# Substitutions in a minibinder against a DUF736 protein

The target is a DUF736 domain-containing protein from Alphaproteobacteria.

Target sequence: MANEITNFIQFDSEDLDTASGKGRISTLTDDIDIEVVPFNSENQDAPTHRVFAKSPRGFNIEVGGIWKKAKADGEGFKRNLSIRRLNYNANLGRFGGQDDPSLQAVLEWEPRN

Starting binder sequence: SKLTPRQRRRFEALIAAAARRAGSARGRLVLNQARALYNYYNEPDSGADDDTDAQIDRKIDRLERALQ

Modelled complex:
């Protein structure tokens, strides 16, 4: 049973705000492994997680973040991921056909101008 | 479902087209992303509620272009 999915983050627990995680982002031009690490800040504009990837020489480089935002109707939250190096933006979401909220799909998204 | 009937048809056509090309890395990537997005927009408690019709259309447009 090989791991056949891409564009995911597997968090270490179901409490995503406090969990670290590992994942993979694949696009037409890039295929990178990422690590996400919780970030505590009193700045409400700060990300909830820092996102790291390996440089070509293997150094762990912060490449972006995950932001948690209230949904427009005020019922619950959504999470956005941004990786500046790739000009890549995505929403996090659940995979269909399974009940594990610690496994998040990374769903490419274009923010409004 | 968050999708309009037209958007649903577009996603389904995109998935079928990508599946026909899934022997290539490009087709496989588009197939996987299109299936994941289709599920996301059909799940009742997802963050998809905040996406506008225009945003959804642009995601479909981008995947269609990527398949070509």
């Amino acid at each position: 049973m090989a791991n056949e999915i891409t564009n995911f983050i597997q968090f270490d627990s179901e409490d995503l705000d406090t969990a670290s995680g590992k994942g993979r982002i694949s696009t037409l031009t890039d295929d990178i492994d990422i690590e996400v690490v919780p970030f505590n800040s009193e700045n409400q504009d700060a990300p909830t997680h820092r996102v790291f990837a390996k440089s070509p020489r293997g150094f762990n480089i912060e490449v972006g973040g995950i932001w948690k935002k209230a949904k427009a109707d005020g019922e619950g939250f959504k999470r956005n991921l941004s990786i500046r190096r790739l000009n890549y933006n995505a929403n996090l979401g659940r995979f269909g056909g399974q009940d594990d909220p610690s496994l998040q799909a990374v769903l490419e998204w274009e923010p409004r101008n | 479902s968050k999708l309009t009937p037209r958007q649903r048809r577009r996603f389904e056509a995109l998935i079928a087209a990508a599946a026909r090309r899934a022997g290539s890395a490009r087709g496989r990537l588009v197939l996987n992303q299109a299936r994941a997005l289709y599920n996301y927009y059909n799940e009742p408690d997802s963050g998809a509620d905040d996406d506008t019709d225009a945003q959804i259309d642009r995601k479909i447009d981008r995947l269609e272009r990527a398949l070509q």

All structures and outcomes here are computed predictions, and no binding has been measured.

## N39R

Introducing N39R into the binder decreases its predicted affinity for the target. In the starting design, N39 on helix 2 forms a hydrogen bond with the backbone of target R94 and rests against target G96. The mutant cannot be placed reliably on the target, so its contacts are unknown. A short amide plausibly suits this close approach to the target's main chain better than a long, charged side chain. The starting design remains the running best.

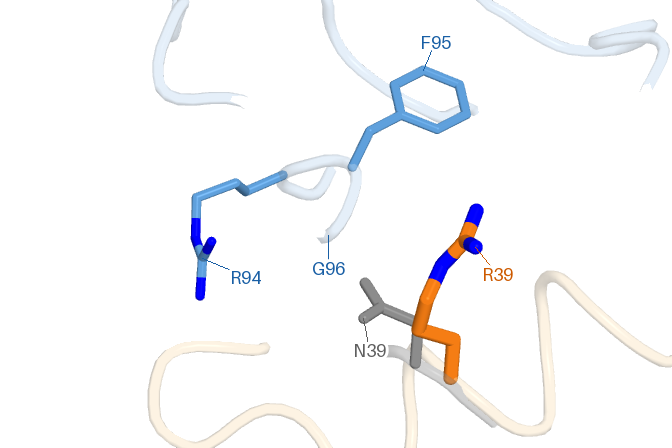
N39R beside target R94, F95 and G96, with the old side chain in gray, the new one in orange and target residues in blue. These views use one predicted model apiece and draw its polar contacts as dashes; the text counts only contacts that most of the models share.

## L29E

There is reason to expect that L29E makes binding to the target weaker. Binder L29, on helix 2, lies against target S26, T27 and L28, whereas the glutamate mutant has no dependable bound arrangement. Leucine can cover this patch without burying a charge. A carboxylate would have to shed water to do the same, which probably accounts for the loss.

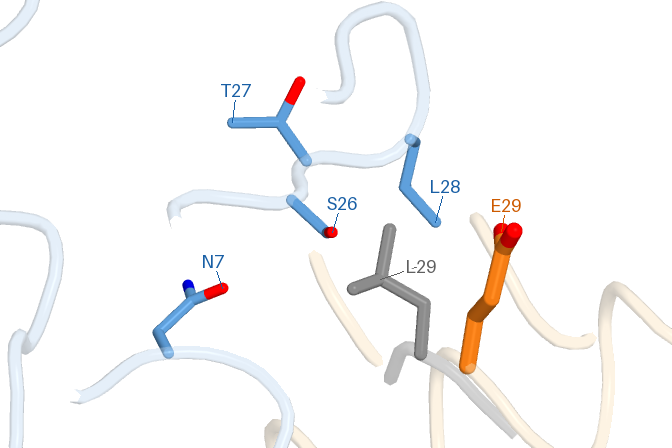
L29E with target N7, S26, T27 and L28.

## A36R

With A36R, modelled binding comes out weaker than for the running best. A36 on helix 2 only grazes target L107, and the position of the arginine is uncertain. A light contact need not mean that there is room to spare: alanine may be useful here because its small size lets the helix lie close to the target.

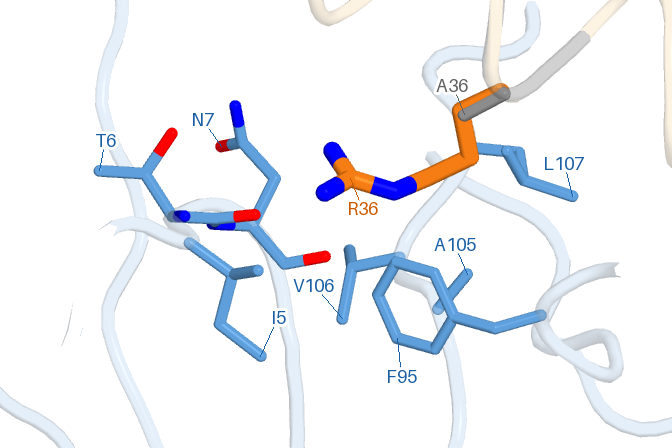
A36R superimposed on the earlier design's pose, among target residues including N7, F95, V106 and L107.

## Y40F

The Y40F mutant is predicted to be a weaker binder than the running best. Y40 on helix 2 sits against target G93 and L107. Phenylalanine keeps the ring and lacks only the hydroxyl, yet it yields no trustworthy complex. This suggests a role for the hydroxyl, although the contacts in the starting design do not reveal one.

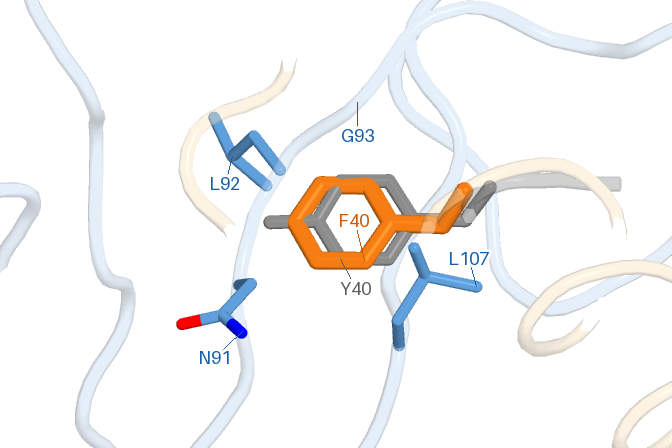
Y40F near target N91, L92, G93 and L107.

## T52W

Introducing T52W lowers the binder's computed affinity. T52 lies in the loop between helices 2 and 3, at the fringe of the interface, where it just reaches target R112. How the tryptophan mutant would dock is unresolved. So marginal a contact does not explain the result, though a bulky indole might disturb the shape of the loop.

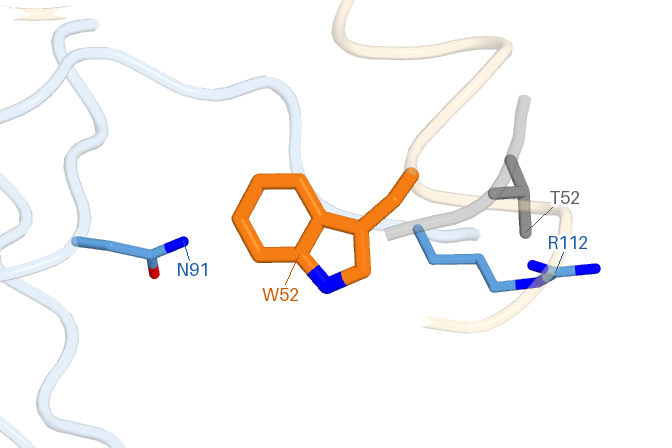
T52W alongside target N91 and R112.

## Q33Y

Q33Y is expected to weaken binding. Q33 on helix 2 makes only glancing contact with target N7 and E108, and no clear binding mode emerges with tyrosine. A flexible amide may fit between these polar neighbours more easily than a rigid ring. The running best is still the starting design.

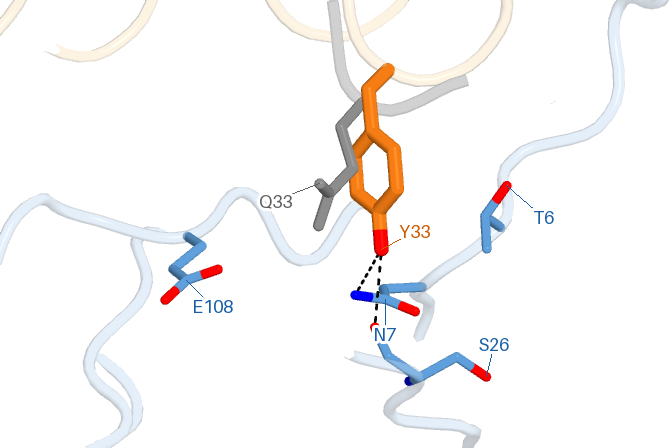
Q33Y with target T6, N7, S26 and E108.

## K59R

With K59R, predicted binding comes out much stronger than for the running best. K59 on helix 3 simply leans on target W109. Arginine preserves that contact and adds hydrogen bonds to target N91 and to the backbone of target L107 and E108. Binder Y40 also comes to rest against target N91.

Both side chains are positive, so the gain probably reflects geometry. Lysine ends in a compact ammonium group, while the flat guanidinium of arginine spreads its hydrogen bond donors widely enough to link separate parts of the target. K59R is carried forward into the new running best.

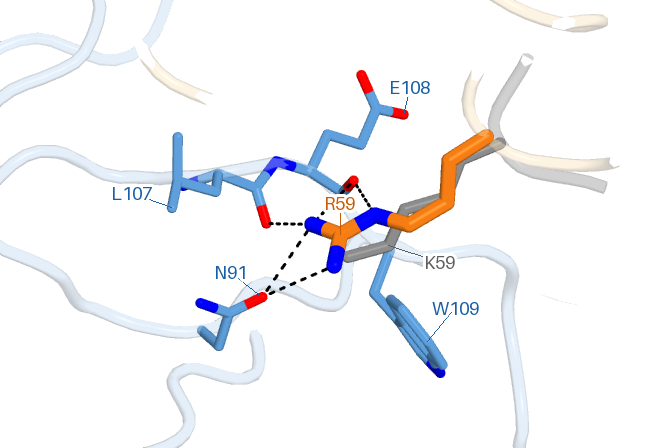
K59R with target N91, L107, E108 and W109.

## R58Y

The R58Y mutant is modelled as a far weaker binder than the running best. In that design, R58 on helix 3 lies along target E110 and forms a salt bridge with it. The mutant's placement is too uncertain to assign contacts, but tyrosine cannot supply a positive charge. Loss of the ion pair is a likely cause, and R58 is retained.

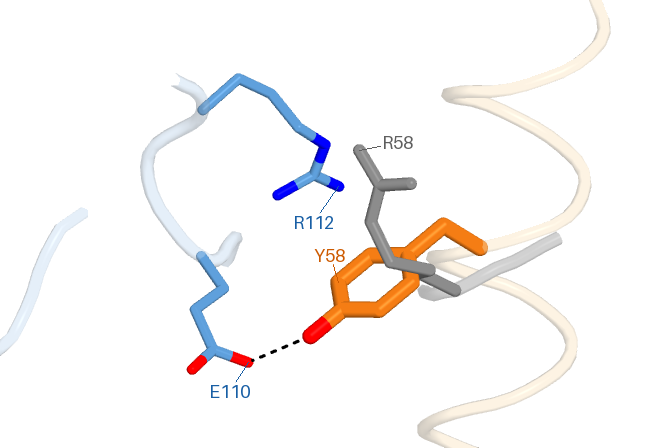
R58Y beside target E110 and R112.

## R62M

Introducing R62M reduces predicted affinity. R62 on helix 3 forms a salt bridge with target E108, which methionine exchanges for packing against target E108, W109 and E110. Elsewhere, binder Y40 loses a hydrogen bond to target N91, and binder R58 comes near the similarly charged target R112, although binder D49 is no longer close to the negative target D73. On balance, nonpolar contact seems a poor replacement for charge pairing on this acidic stretch, and R62 stays.

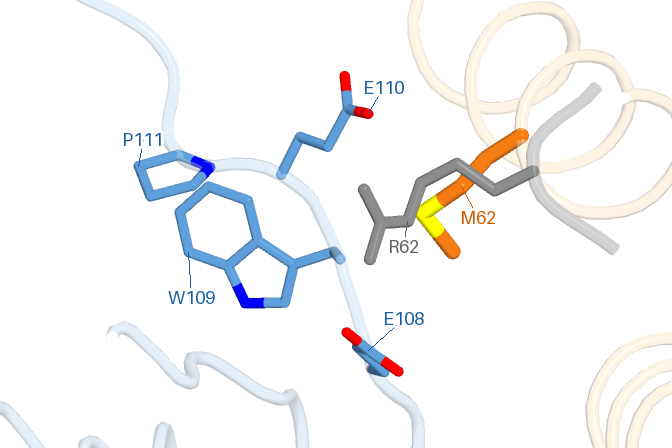
R62M with target E108, W109, E110 and P111.

## D50V

There is reason to expect that D50V makes binding much weaker. D50, in the binder's loop, forms a salt bridge with target K78 and a hydrogen bond with the backbone of target A72, fitting closely against both residues. The valine mutant finds no well-defined position on the target. Its hydrocarbon side chain can neither pair with lysine nor accept a hydrogen bond, so the loop probably loses an anchor.

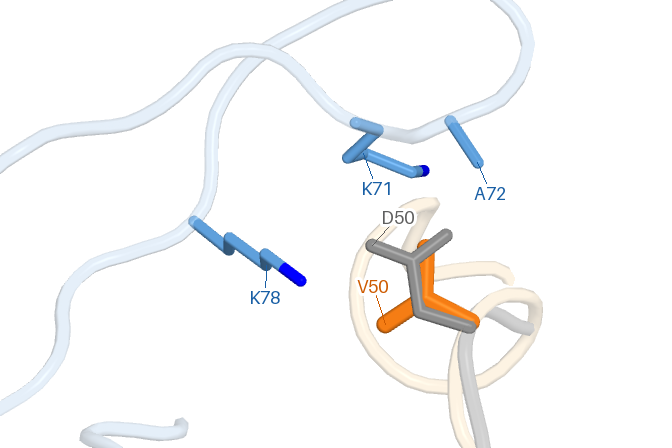
D50V overlaid on the earlier design's pose, with target K71, A72 and K78.

## L37Y

With L37Y, computed binding comes out far weaker than for the running best. L37 on helix 2 meets target L107 in a simple hydrophobic contact between leucines. No reliable complex is obtained with tyrosine. Either the larger ring or its polar hydroxyl could be responsible, and this mutant alone cannot separate the two.

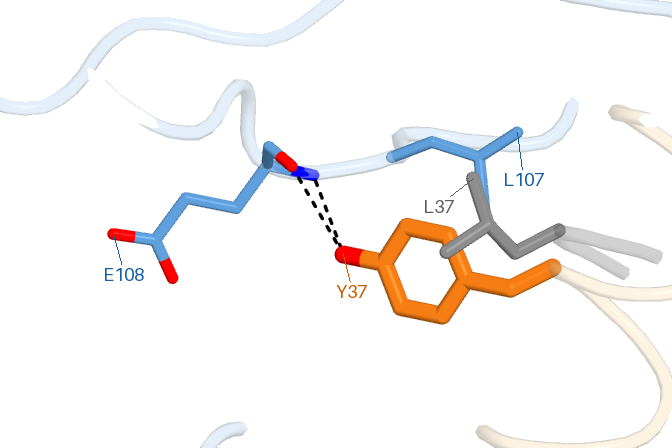
L37Y next to target L107 and E108.

## R59E

The R59E mutant is predicted to bind far more weakly than the running best. Binder R59 hydrogen bonds to target N91 and the backbone of target L107 and E108 while resting on target W109. The mutant's contacts cannot be established, but a carboxylate cannot donate hydrogen bonds and would bring negative charge near target E108 and E110. Together with the lysine comparison, this suggests that the site favors both the charge and the shape of arginine.

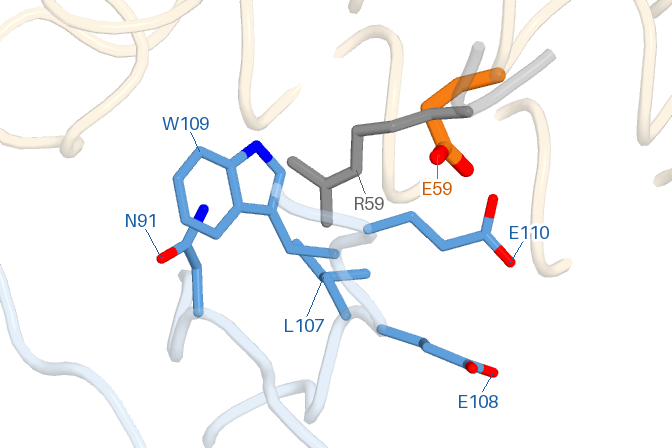
R59E among target N91, L107, E108, W109 and E110.

## G47K

Introducing G47K sharply decreases modelled affinity. G47, in the binder's loop, only skims target K71 and K78, and the mutant's docking is left in doubt. A new lysine could be repelled by those target lysines. The loop may also need a backbone conformation that glycine adopts more readily than other residues. Either effect could unsettle the nearby salt bridges made by binder D49 and D50.

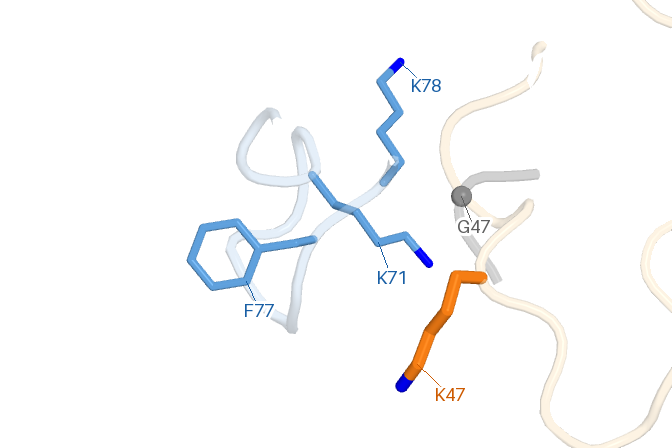
G47K near target K71, F77 and K78.

## Y40F

Made this time in the binder carrying K59R, Y40F is expected to make binding weaker. Here binder Y40 hydrogen bonds to target N91 and lies against target N91, G93 and L107. Phenylalanine keeps the contacts with G93 and L107 but gives up those with N91. Binder N39 also loses its hydrogen bond to the backbone of target R94, while binder D49 no longer sits close to the like charge of target D73. The hydroxyl thus appears useful in both backgrounds, and in this one it has an identifiable partner.

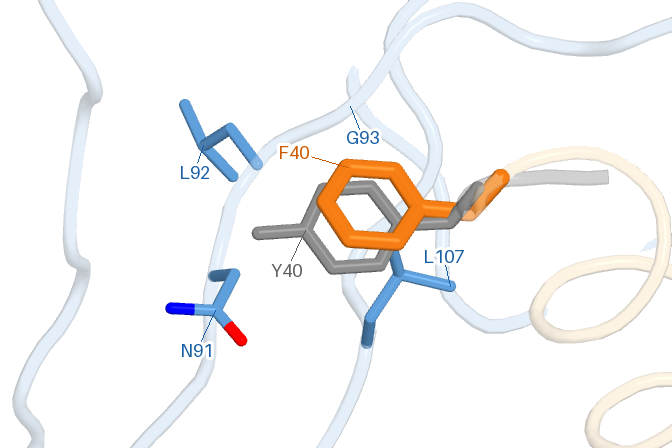
Y40F with target N91, L92, G93 and L107.

## L37F

With L37F, predicted binding comes out much weaker than for the running best. Phenylalanine keeps the leucine's contact with target L107 and also reaches target E108. Binder Q55 gains packing and a hydrogen bond to the backbone at target E110, and binder R58 bonds to the backbone of target P111. However, binder R26 leaves target L28, binder Y40 stops packing against target N91, and binder R59 loses its hydrogen bond to that same asparagine.

The ring seems to shift the binder, creating new contacts at the expense of more valuable ones. Since tyrosine and phenylalanine both fare badly, aromatic bulk is a likelier problem at position 37 than the hydroxyl.

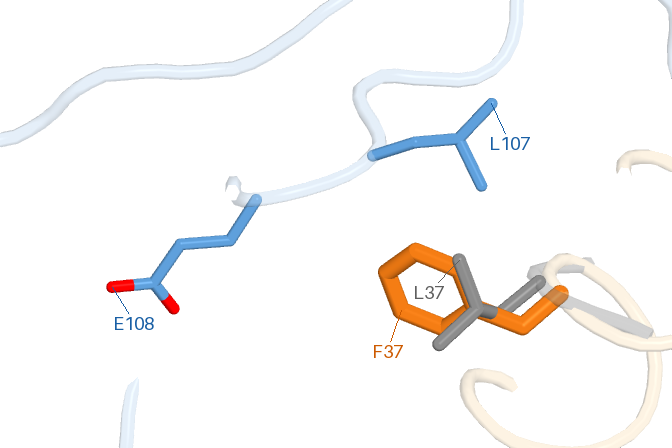
L37F beside target L107 and E108.

## Y40E

The Y40E mutant is computed to be a far weaker binder than the running best. It removes the ring that covers target G93 and L107, along with the hydroxyl that bonds to target N91, and gives no convincing bound structure. Glutamate can accept hydrogen bonds, but polarity alone is apparently insufficient. The penalty exceeds that of phenylalanine, suggesting that losing the ring, placing a charge beside target L107, or both, add to the cost.

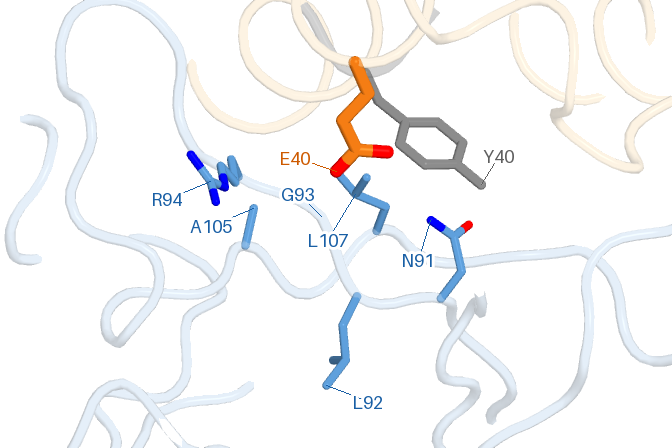
Y40E laid over the earlier design's pose, with target residues including N91, G93, R94 and L107.

## A25R

Introducing A25R greatly increases the binder's predicted affinity. A25 on helix 2 has no persistent contact with the target. Arginine reaches a target loop, where it hydrogen bonds to the backbone of T27, L28 and D30 and lies against L28. It also forms a salt bridge with target D31. Its length probably lets it span a gap that alanine leaves open, bringing donors to exposed carbonyls and a positive charge to an acidic patch. A25R is carried forward.

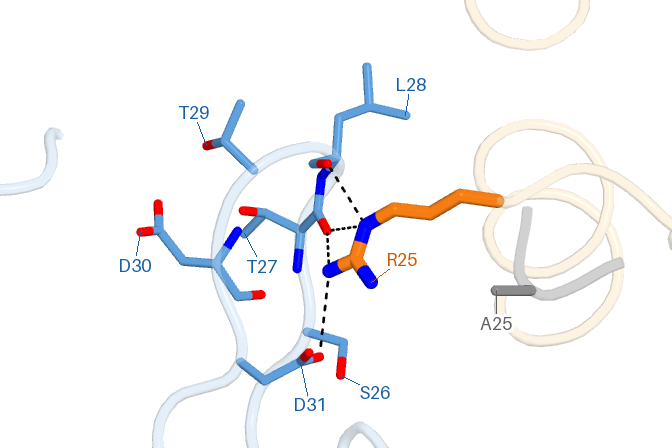
A25R with target S26, T27, L28, T29, D30 and D31.

## The resulting design

The best design overall is A25R/K59R, which is predicted to bind far more strongly than the starting binder.

Final binder sequence: SKLTPRQRRRFEALIAAAARRAGSRRGRLVLNQARALYNYYNEPDSGADDDTDAQIDRRIDRLERALQ

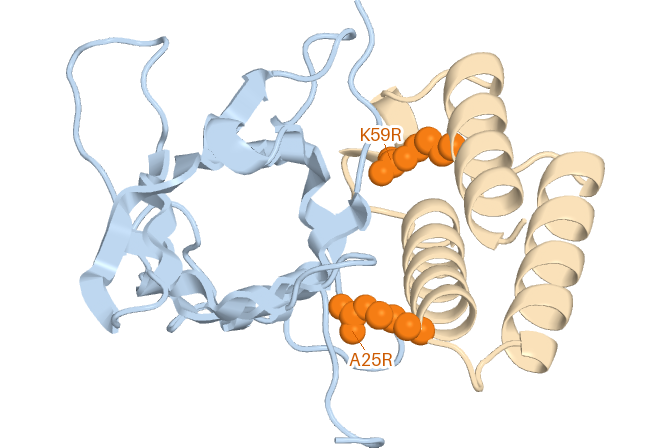
The whole final complex, with the target in pale blue, the binder in pale orange and the side chains of A25R/K59R as orange spheres.

## What this target wants from a binder

The predictions favor arginine at binder positions 25 and 59. In both places it combines hydrogen bonds to the target's backbone with packing on a hydrophobic side chain, target L28 for R25 and target W109 for R59. Each also has a polar side chain as a partner, target D31 and N91 respectively.

Along binder helix 2, the favored residues are leucine at 29, against target S26 to L28, and leucine at 37, against target L107. Tyrosine is preferred at 40, where the ring covers target G93 and L107 and the hydroxyl reaches target N91. Around this core, the predictions favor complementary charges. Binder D49 and D50 pair with target K71 and K78, while arginines on helix 3 face target E108 and E110. Binder R58 and R62 are both worth keeping, although in the final model it is binder R65 that pairs with target E110.

The predictions argue against glutamate at binder positions 29, 40 and 59, aromatic rings at 33, 37 and 52, lysine at 47, and removal of the charge at 50, 58 or 62. Arginine itself is unfavorable at 36 and 39, so its benefit appears to depend on having room to extend and suitable acceptors within reach.